# Editing a nanobody against a VPS34 homolog

The target is the PI3K/PI4K catalytic domain of the probable phosphatidylinositol 3-kinase VPS34 homolog from Encephalitozoon cuniculi.

Target sequence: IFPEIEIFPSSTFPILVPLRTDRGVSRIIYKKGDDLTRDLFVLETIRYMSRLMGVDLVTYKVIPLSRKEGIVEVVDGIDFTRIRSRKDLEMYIEEDRDPRHQESFEKRKVFVSTLCGYSVACYVMGIGDRNPGNMMVTRDGKFFHIDFSHVFGRDPKPISSRITIARPIRDYLVNDELIYQDFLARSGEAFLQIRRSCRKIFVLWCILAQNRIFQFDLNEIIPFAQARLRMEMSEQRALELFEKEIRGAVGSLK

Starting nanobody, numbered sequentially: EVQLVESGGGLVQPGGSLRLSCAASGFTFFSSVFSWVRQAPGKGLEWIGRILFSGNTLYNPSLKSLVTISRDNSKNTLYLQMNSLRAEDTATYYCAKENLERFYWDPLAALDYWGQGTTVTVSS

The two are predicted to dock like this:
């Protein structure tokens, strides 16, 4: 099934192809010039972290065809090249609705929850190269990241904060102290949930590493995650330091 | 069993200061979020403020200049410092624990365990 093909203007010229599946129509992007095996590894980890946190984090399917090309599932949503201000974000997640219906209230709740979960996941795995095109929101308010080519501290721009918060999100959070406080509290809880379950994550990585397509060294990535989780400290001290990282990210302009 | 016990209430003169304490037990204190709430005689509940596990606070704007909330994680104790007290600050003062498994944009609605309260009377 190949009804229409769109070619996006980029250095790789990704091709959008609709596919009919037993679950309906899914769209895919064929990408050339990218090694998607890192994305696959990270997405499997995020799926597991989503279960450990109890937060429904959006992930998508990735099929590496070679070290230089692959297929990526398209998730319906809007990226932050389109959401450029706090007002843009509010229009998307706080649609003017009858208060008795509470639809906009639910989207805000979902957005803050998924923002917390993804912030922790990105922090623990050192997911870098964050820009407005790599961050997205679904129609039902779920925040998520895409494009995981730079992970575990392998960022080409190593000066930036360990956590990146897009400017419209930062402005949204600081505009309402109750929302900001809720974001801090829930991010801290998610961090502790992952920290307490980190052994399960490392077991997953051991299982994934048996598949030779993944080029991650367990002797590198496990100590990286242990350092981010502050496993040498008490839970209380680790939590205090994590909140400092999150607060720093909200106070930092990018 | 979750327990929150307020203390330090009593009679104080107008313009005075008072520090209330809330001793907590039966749950992990350092990772918990707390609020102080008060109820004047014949009035509804008035949320005073909230404190996160790191000590970060948020206050009711009408009370922000009068109160300071703090916590001591080593003693499992929450504090409310009140200054420049007036007769209208006469109330029963409660500490309460927030339930983070729920999403509530109303700070009172998020509170699931309450202390029994301590009474503060401001009278000349």
């Amino acid at each position: 099934i190949f009804p229409e093909i769109e070619i996006f203007p980029s250095s790789t010229f990704p091709i959008l192809v609709p596919l009919r599946t037993d679950r309906g129509v899914s769209r895919i992007i064929y990408k050339k010039g990218d090694d998607l095996t890192r994305d696959l590894f990270v997405l499997e980890t995020i799926r597991y972290m989503s279960r450990l946190m109890g937060v429904d984090l959006v992930t998508y399917k990735v099929i590496p065809l070679s070290r230089k090309e692959g297929i990526v599932e398209v998730v319906d949503g809007i990226d932050f090249t389109r959401i450029r201000s706090r007002k843009d974000l509010e229009m998307y997640i706080e649609e003017d609705r009858d208060p008795r219906h509470q639809e906009s209230f639910e989207k805000r709740k979902v957005f803050v929850s998924t923002l917390c979960g993804y912030s922790v996941a990105c922090y623990v795995m050192g997911i870098g190269d964050r820009n407005p095109g790599n961050m997205m929101v679904t129609r039902d308010g779920k925040f998520f990241h895409i494009d995981f080519s730079h992970v575990f501290g392998r960022d080409p721009k190593p000066i930036s904060s360990r956590i990146t918060i897009a400017r419209p999100i930062r402005d949204y959070l600081v505009n309402d102290e109750l929302i900001y406080q809720d974001f801090l509290a829930r991010s801290g809880e998610a961090f502790l949930q992952i920290r307490r379950s980190c052994r399960k994550i490392f077991v997953l990585w051991c299982i994934l590493a048996q598949n030779r397509i993944f080029q991650f060294d367990l002797n590198e990535i496990i100590p990286f995650a242990q350092a981010r989780l502050r496993m040498e400290m008490s839970e209380q001290r680790a939590l205090e330091l994590f909140e400092k990282e999150i607060r720093g990210a909200v106070g930092s302009l990018k | 069993e979750v327990q929150l016990v307020e203390s330090g209430g009593g009679l104080v003169q107008p313009g005075g200061s008072l520090r209330l304490s809330c001793a907590a037990s039966g749950f992990t204190f350092f990772s918990s979020v707390f609020s102080w709430v008060r109820q004047a005689p014949g009035k509804g509940l008035e949320w005073i403020g909230r404190i996160l596990f790191s000590g970060n606070t948020l206050y009711n704007p009408s009370l922000k200049s009068l109160v300071t909330i703090s916590r001591d994680n080593s003693k499992n104790t929450l504090y409310l410092q009140m200054n420049s007290l007036r007769a209208e600050d006469t109330a029963t003062y409660y500490c309460a624990k927030e339930n983070l498994e729920r999403f509530y944009w109303d700070p009172l609605a998020a509170l699931d365990y309450w202390g029994q309260g301590t009474t503060v009377t401001v009278s000349s």

All structures and outcomes here are computed predictions, with no experimental confirmation.

## W105R

Binder W105, in CDR3, rests against target F105, R108 and I179. Does W105R make the modelled binder stickier?

Result: No, it is predicted to be less sticky, so the starting design remains the baseline. No reliable pose emerges; arginine may be repelled by target R108.

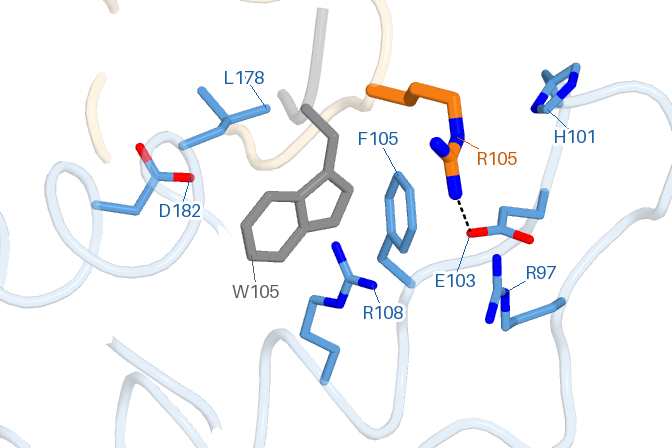
W105R near target F105, R108 and D182, with the old side chain gray, the new one orange and target residues blue. In every panel, a dashed line is a polar contact in that particular model; the description keeps to bonds found in a majority of the models.

## L52S

Binder L52, in CDR2, touches target Q181 and L184. With L52S as the only difference, would predicted binding remain the same?

Result: No, it would drop sharply in the model. The binder cannot be placed confidently, perhaps because small, polar serine cannot replace leucine's hydrophobic packing.

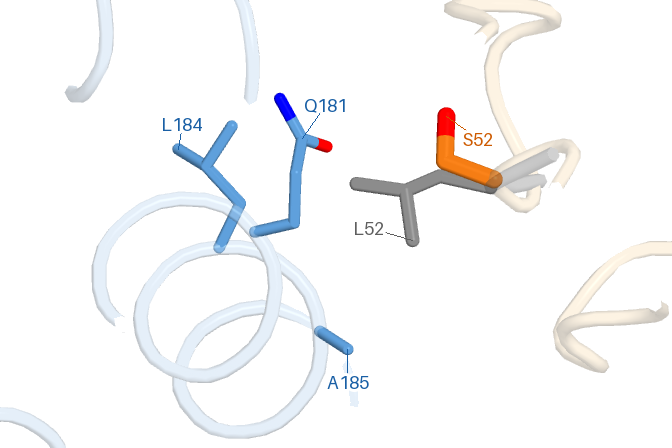
L52S beside target Q181, L184 and A185.

## S54V

Binder S54, in CDR2, hydrogen-bonds to target E243. Would S54V tighten or loosen the predicted grip?

Result: Tighten it, by prediction, and S54V joins the baseline. Valine lies against target E240 and E243. Covering their side-chain carbons may be worth more than a hydrogen bond that water can replace.

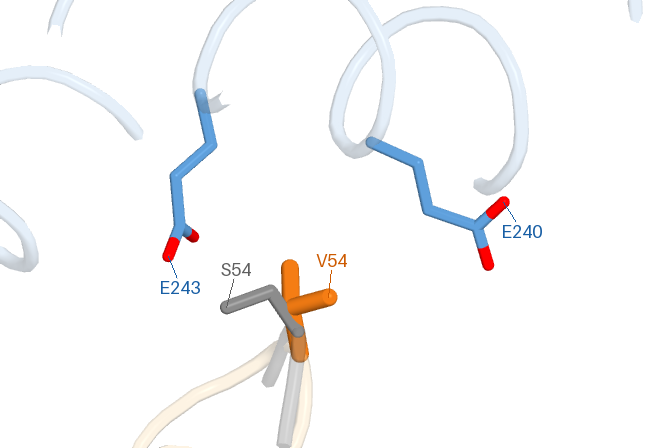
S54V beside target E240 and E243.

## L58Y and L100N

Binder L58 (CDR2) contacts target E177 and L178, while binder L100 (CDR3) touches target E189 and makes a backbone hydrogen bond to R186. Would L58Y with L100N hurt the modelled grip?

Result: Yes, predicted binding weakens greatly, and both leucines stay. Without a dependable pose, contacts cannot show whether tyrosine's bulk or asparagine's polarity matters.

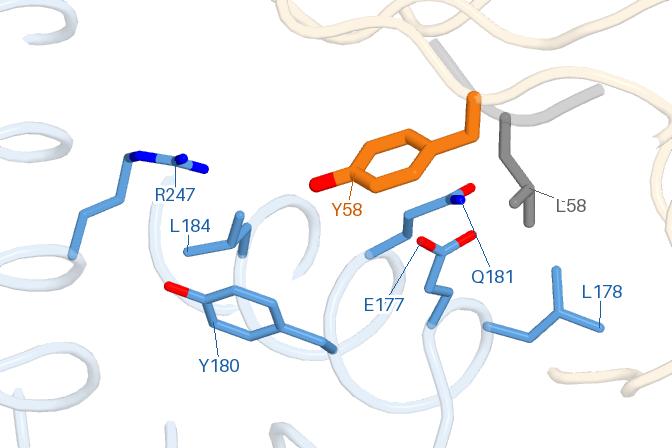
L58Y near target E177, L178 and Q181.

## Y104S and W105P

In the binder's CDR3, Y104 has no stable contact, while W105 spreads across target F105, R108, K109, L178, I179 and D182. Do Y104S and W105P make the modelled binder stickier?

Result: Yes, it is predicted to be stickier, and both edits enter the baseline. Serine grazes target F105 and L178; proline keeps only F105. Binder R50 gains a hydrogen bond to target Q181, and binder F103 trades target R186 for F105 and L178. The pair may reshape the loop so that other residues sit better.

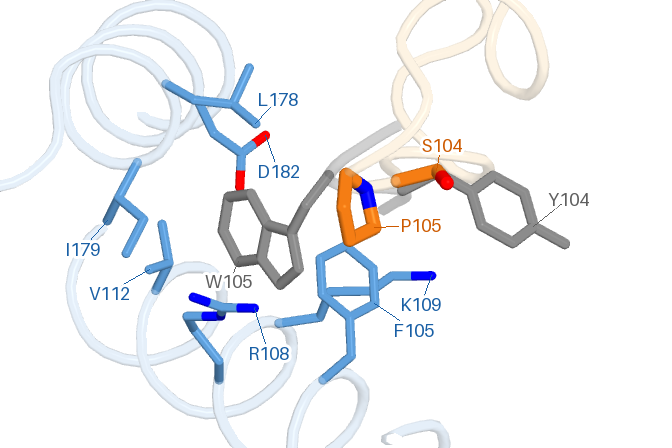
Y104S and W105P near target F105, R108 and L178.

## R50E and S104R

Binder R50 (CDR2) hydrogen-bonds to target Q181, and binder S104 brushes target F105 and L178. If R50E and S104R were the only differences, would predicted binding remain the same?

Result: No, computed binding falls steeply, with no trustworthy pose. Glutamate may be repelled by target D182, though S104R could also contribute.

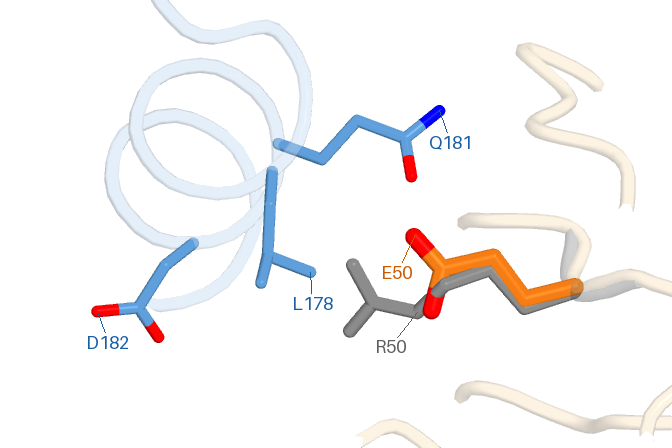
R50E, laid onto the earlier design's pose, near target L178, Q181 and D182.

## F53Q, E101G, R102I and A110R

Binder F53 (CDR2) lies on target A185, G188 and L239. In CDR3, E101 sits near the like-charged target E189, while binder R102 and A110 currently lack stable contacts. Would F53Q, E101G, R102I and A110R tighten or loosen the predicted grip?

Result: Tighten it greatly, in the model, and this mutant becomes the baseline. Glutamine still touches target A185 and L239 and hydrogen-bonds to the A185 backbone. Glycine skims target K109 and R186, and isoleucine makes a backbone hydrogen bond to R186. Binder R110 leans on target L178, and both it and binder R50 form salt bridges with target D182.

Binder F30 also reaches target L192, although binder E98 now approaches the like-charged target D182. Better overall charge matching is a plausible reason, but no single edit can be credited.

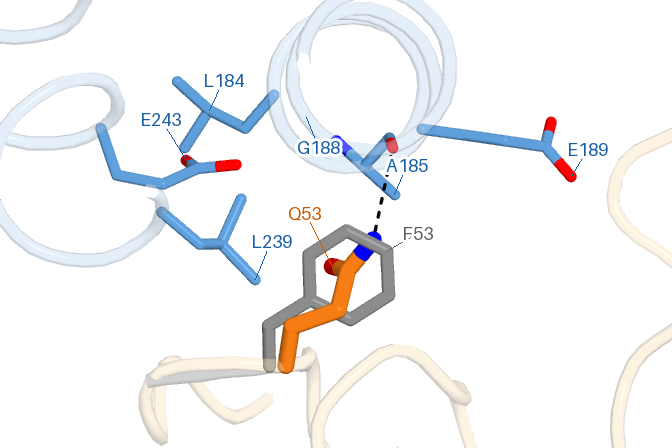
F53Q near target A185, G188 and L239.

## D106N and A109D

Binder D106 and A109, in CDR3, have no lasting target contact. Would the D106N and A109D mutant hurt the modelled grip?

Result: No, binding is expected to hold about steady, and the baseline is unchanged. Neither new residue engages the target, which probably explains the tolerance.

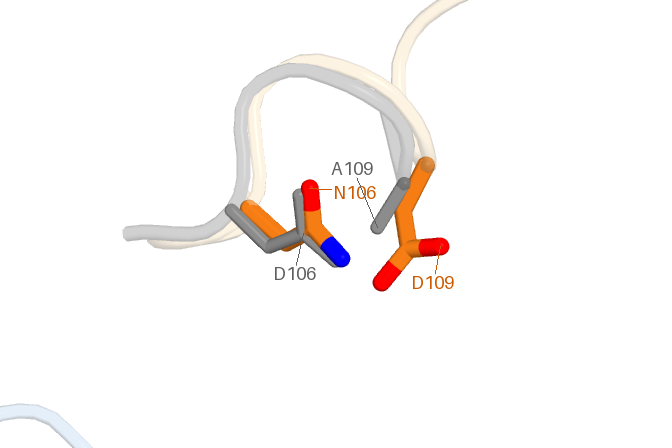
D106N and A109D, with no target residue close enough to draw.

## R50H and F103P

Binder R50 bonds with target Q181 and D182, while binder F103 (CDR3) nestles against target R108, K109, D182 and R186. Do R50H and F103P make the modelled binder stickier?

Result: No, it is predicted to be far less sticky. Histidine only grazes target Q181, and proline retains just K109. Among other shifts, binder T57 loses its backbone hydrogen bond to target Q181. Losing the salt bridge and aromatic packing likely outweighs new contacts elsewhere in CDR2.

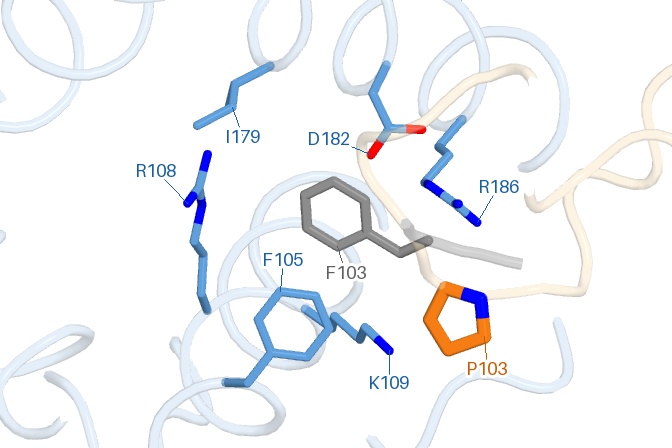
F103P near target R108, K109, D182 and R186.

## R50E, L52I, Q53L and F103I

Binder R50 holds target Q181 and D182, with neighbouring L52 on target Q181 and L184 and Q53 on target A185 and L239. Binder F103 covers target R108, K109, D182 and R186. With only R50E, L52I, Q53L and F103I, would predicted binding remain the same?

Result: No, it would decrease greatly in the model, and no convincing pose forms. Charge reversal beside target D182 is one suspect, but the edits cannot be separated.

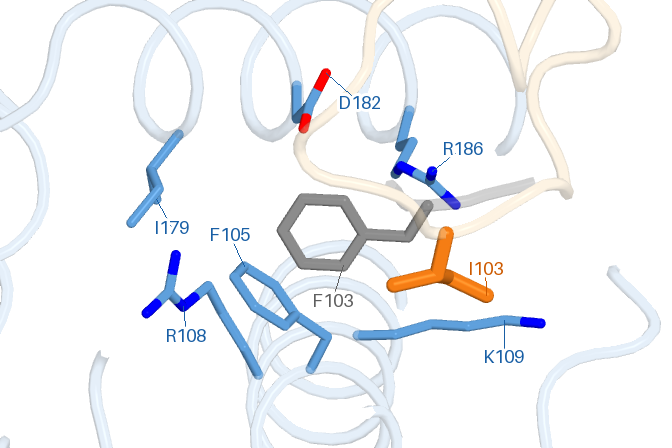
F103I, laid onto the earlier design's pose, near target R108, K109 and R186.

## N56Q and L100K

Binder N56 (CDR2) lightly touches target Q181, L184 and R247, and binder L100 meets target R186 and E189. Would N56Q with L100K tighten or loosen the predicted grip?

Result: Loosen it, by prediction, so neither edit is kept. Glutamine makes the same faint contacts, and lysine adds a salt bridge to target E189. The contacts do not explain the decline.

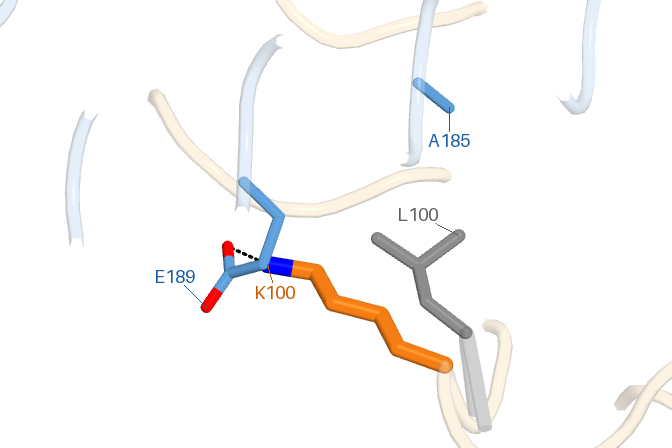
L100K beside target A185 and E189.

## F30W and L58H

Binder F30 (CDR1) sits against target L192, E235, Q236 and L239, and binder L58 against target E177 and L178. Would F30W with L58H hurt the modelled grip?

Result: Yes, predicted binding weakens greatly. Both positions keep their partners and histidine adds target Q181, so the contacts offer no clear reason.

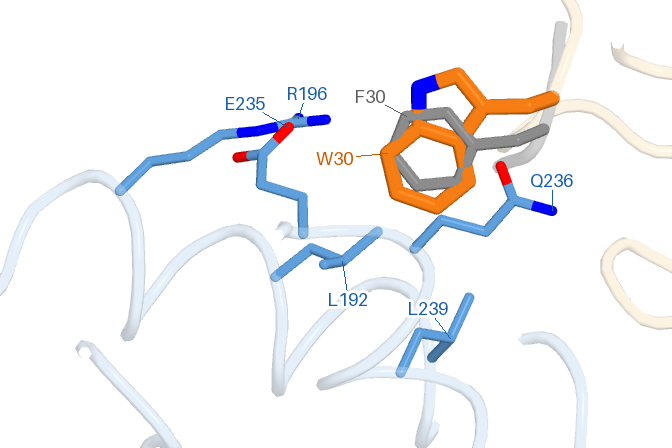
F30W near target L192, E235, Q236 and L239.

## R50W, L52F, L58H and L100I

Binder R50, L52 and L58 together contact target E177, L178, Q181, D182 and L184, while binder L100 meets target R186 and E189. Do R50W, L52F, L58H and L100I make the modelled binder stickier?

Result: No, it is predicted to be much less sticky, and its placement is uncertain. The new rings may crowd the target helix, and tryptophan cannot replace arginine's salt bridge.

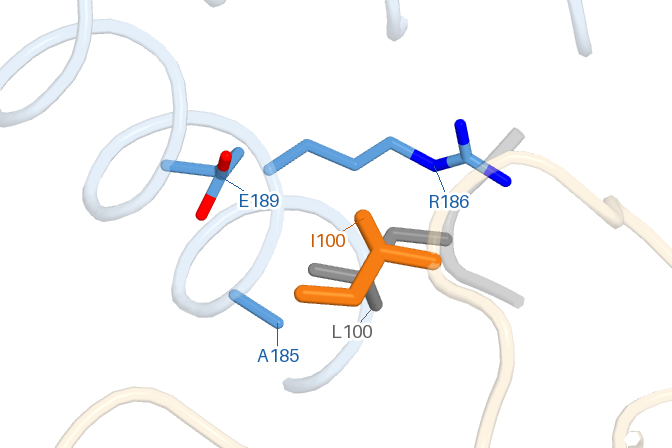
L100I, laid onto the earlier design's pose, near target A185, R186 and E189.

## F30Y and L100T

Binder F30 touches target L192, E235, Q236 and L239, and binder L100 contacts target R186 and E189. If F30Y and L100T were the only differences, would predicted binding remain the same?

Result: No, computed binding drops sharply. Tyrosine hydrogen-bonds to target E235 but leaves L192 and L239. Threonine keeps the backbone bond to target R186 and swaps packing for a hydrogen bond at E189. These polar bonds probably fail to repay the lost packing.

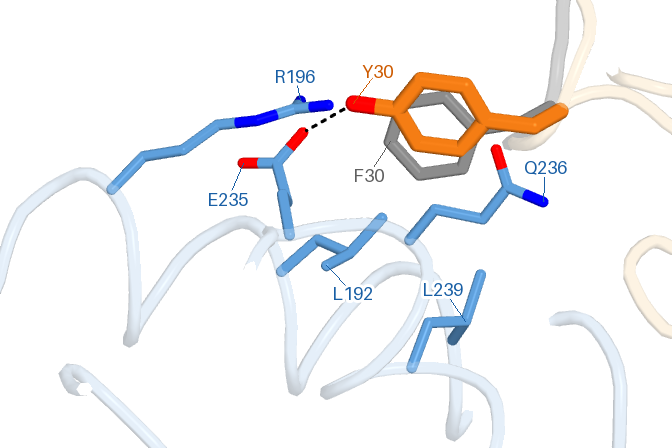
F30Y near target L192, E235 and L239.

## What does this target want from a binder?

The best design carries F53Q, S54V, E101G, R102I, Y104S, W105P and A110R, and is predicted to bind far better than the start, in a confident pose.

Final sequence: EVQLVESGGGLVQPGGSLRLSCAASGFTFFSSVFSWVRQAPGKGLEWIGRILQVGNTLYNPSLKSLVTISRDNSKNTLYLQMNSLRAEDTATYYCAKENLGIFSPDPLARLDYWGQGTTVTVSS

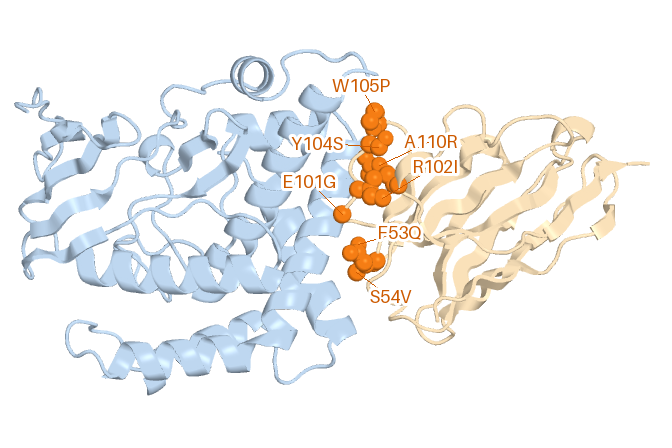
The final complex, with the target pale blue, the binder pale orange and side chains changed from the start as orange spheres.

The predictions favor nonpolar packing from binder F30, L52, V54, L58, L100 and F103, even against charged target residues. Among these, single edits support only L52 and V54. Evidence from combined edits also favors arginines at 50 and 110 facing target D182, glutamine at 53 reaching the target A185 backbone, and a CDR3 with G101, I102, S104 and P105.

The predictions argue against serine at 52, arginine at 105 and, less directly, introducing acidic residues opposite target D182 or keeping one at 101 beside target E189. Avoid trading a well-packed hydrophobic side chain at 30 or 100 for a polar one merely because it could form a hydrogen bond or salt bridge.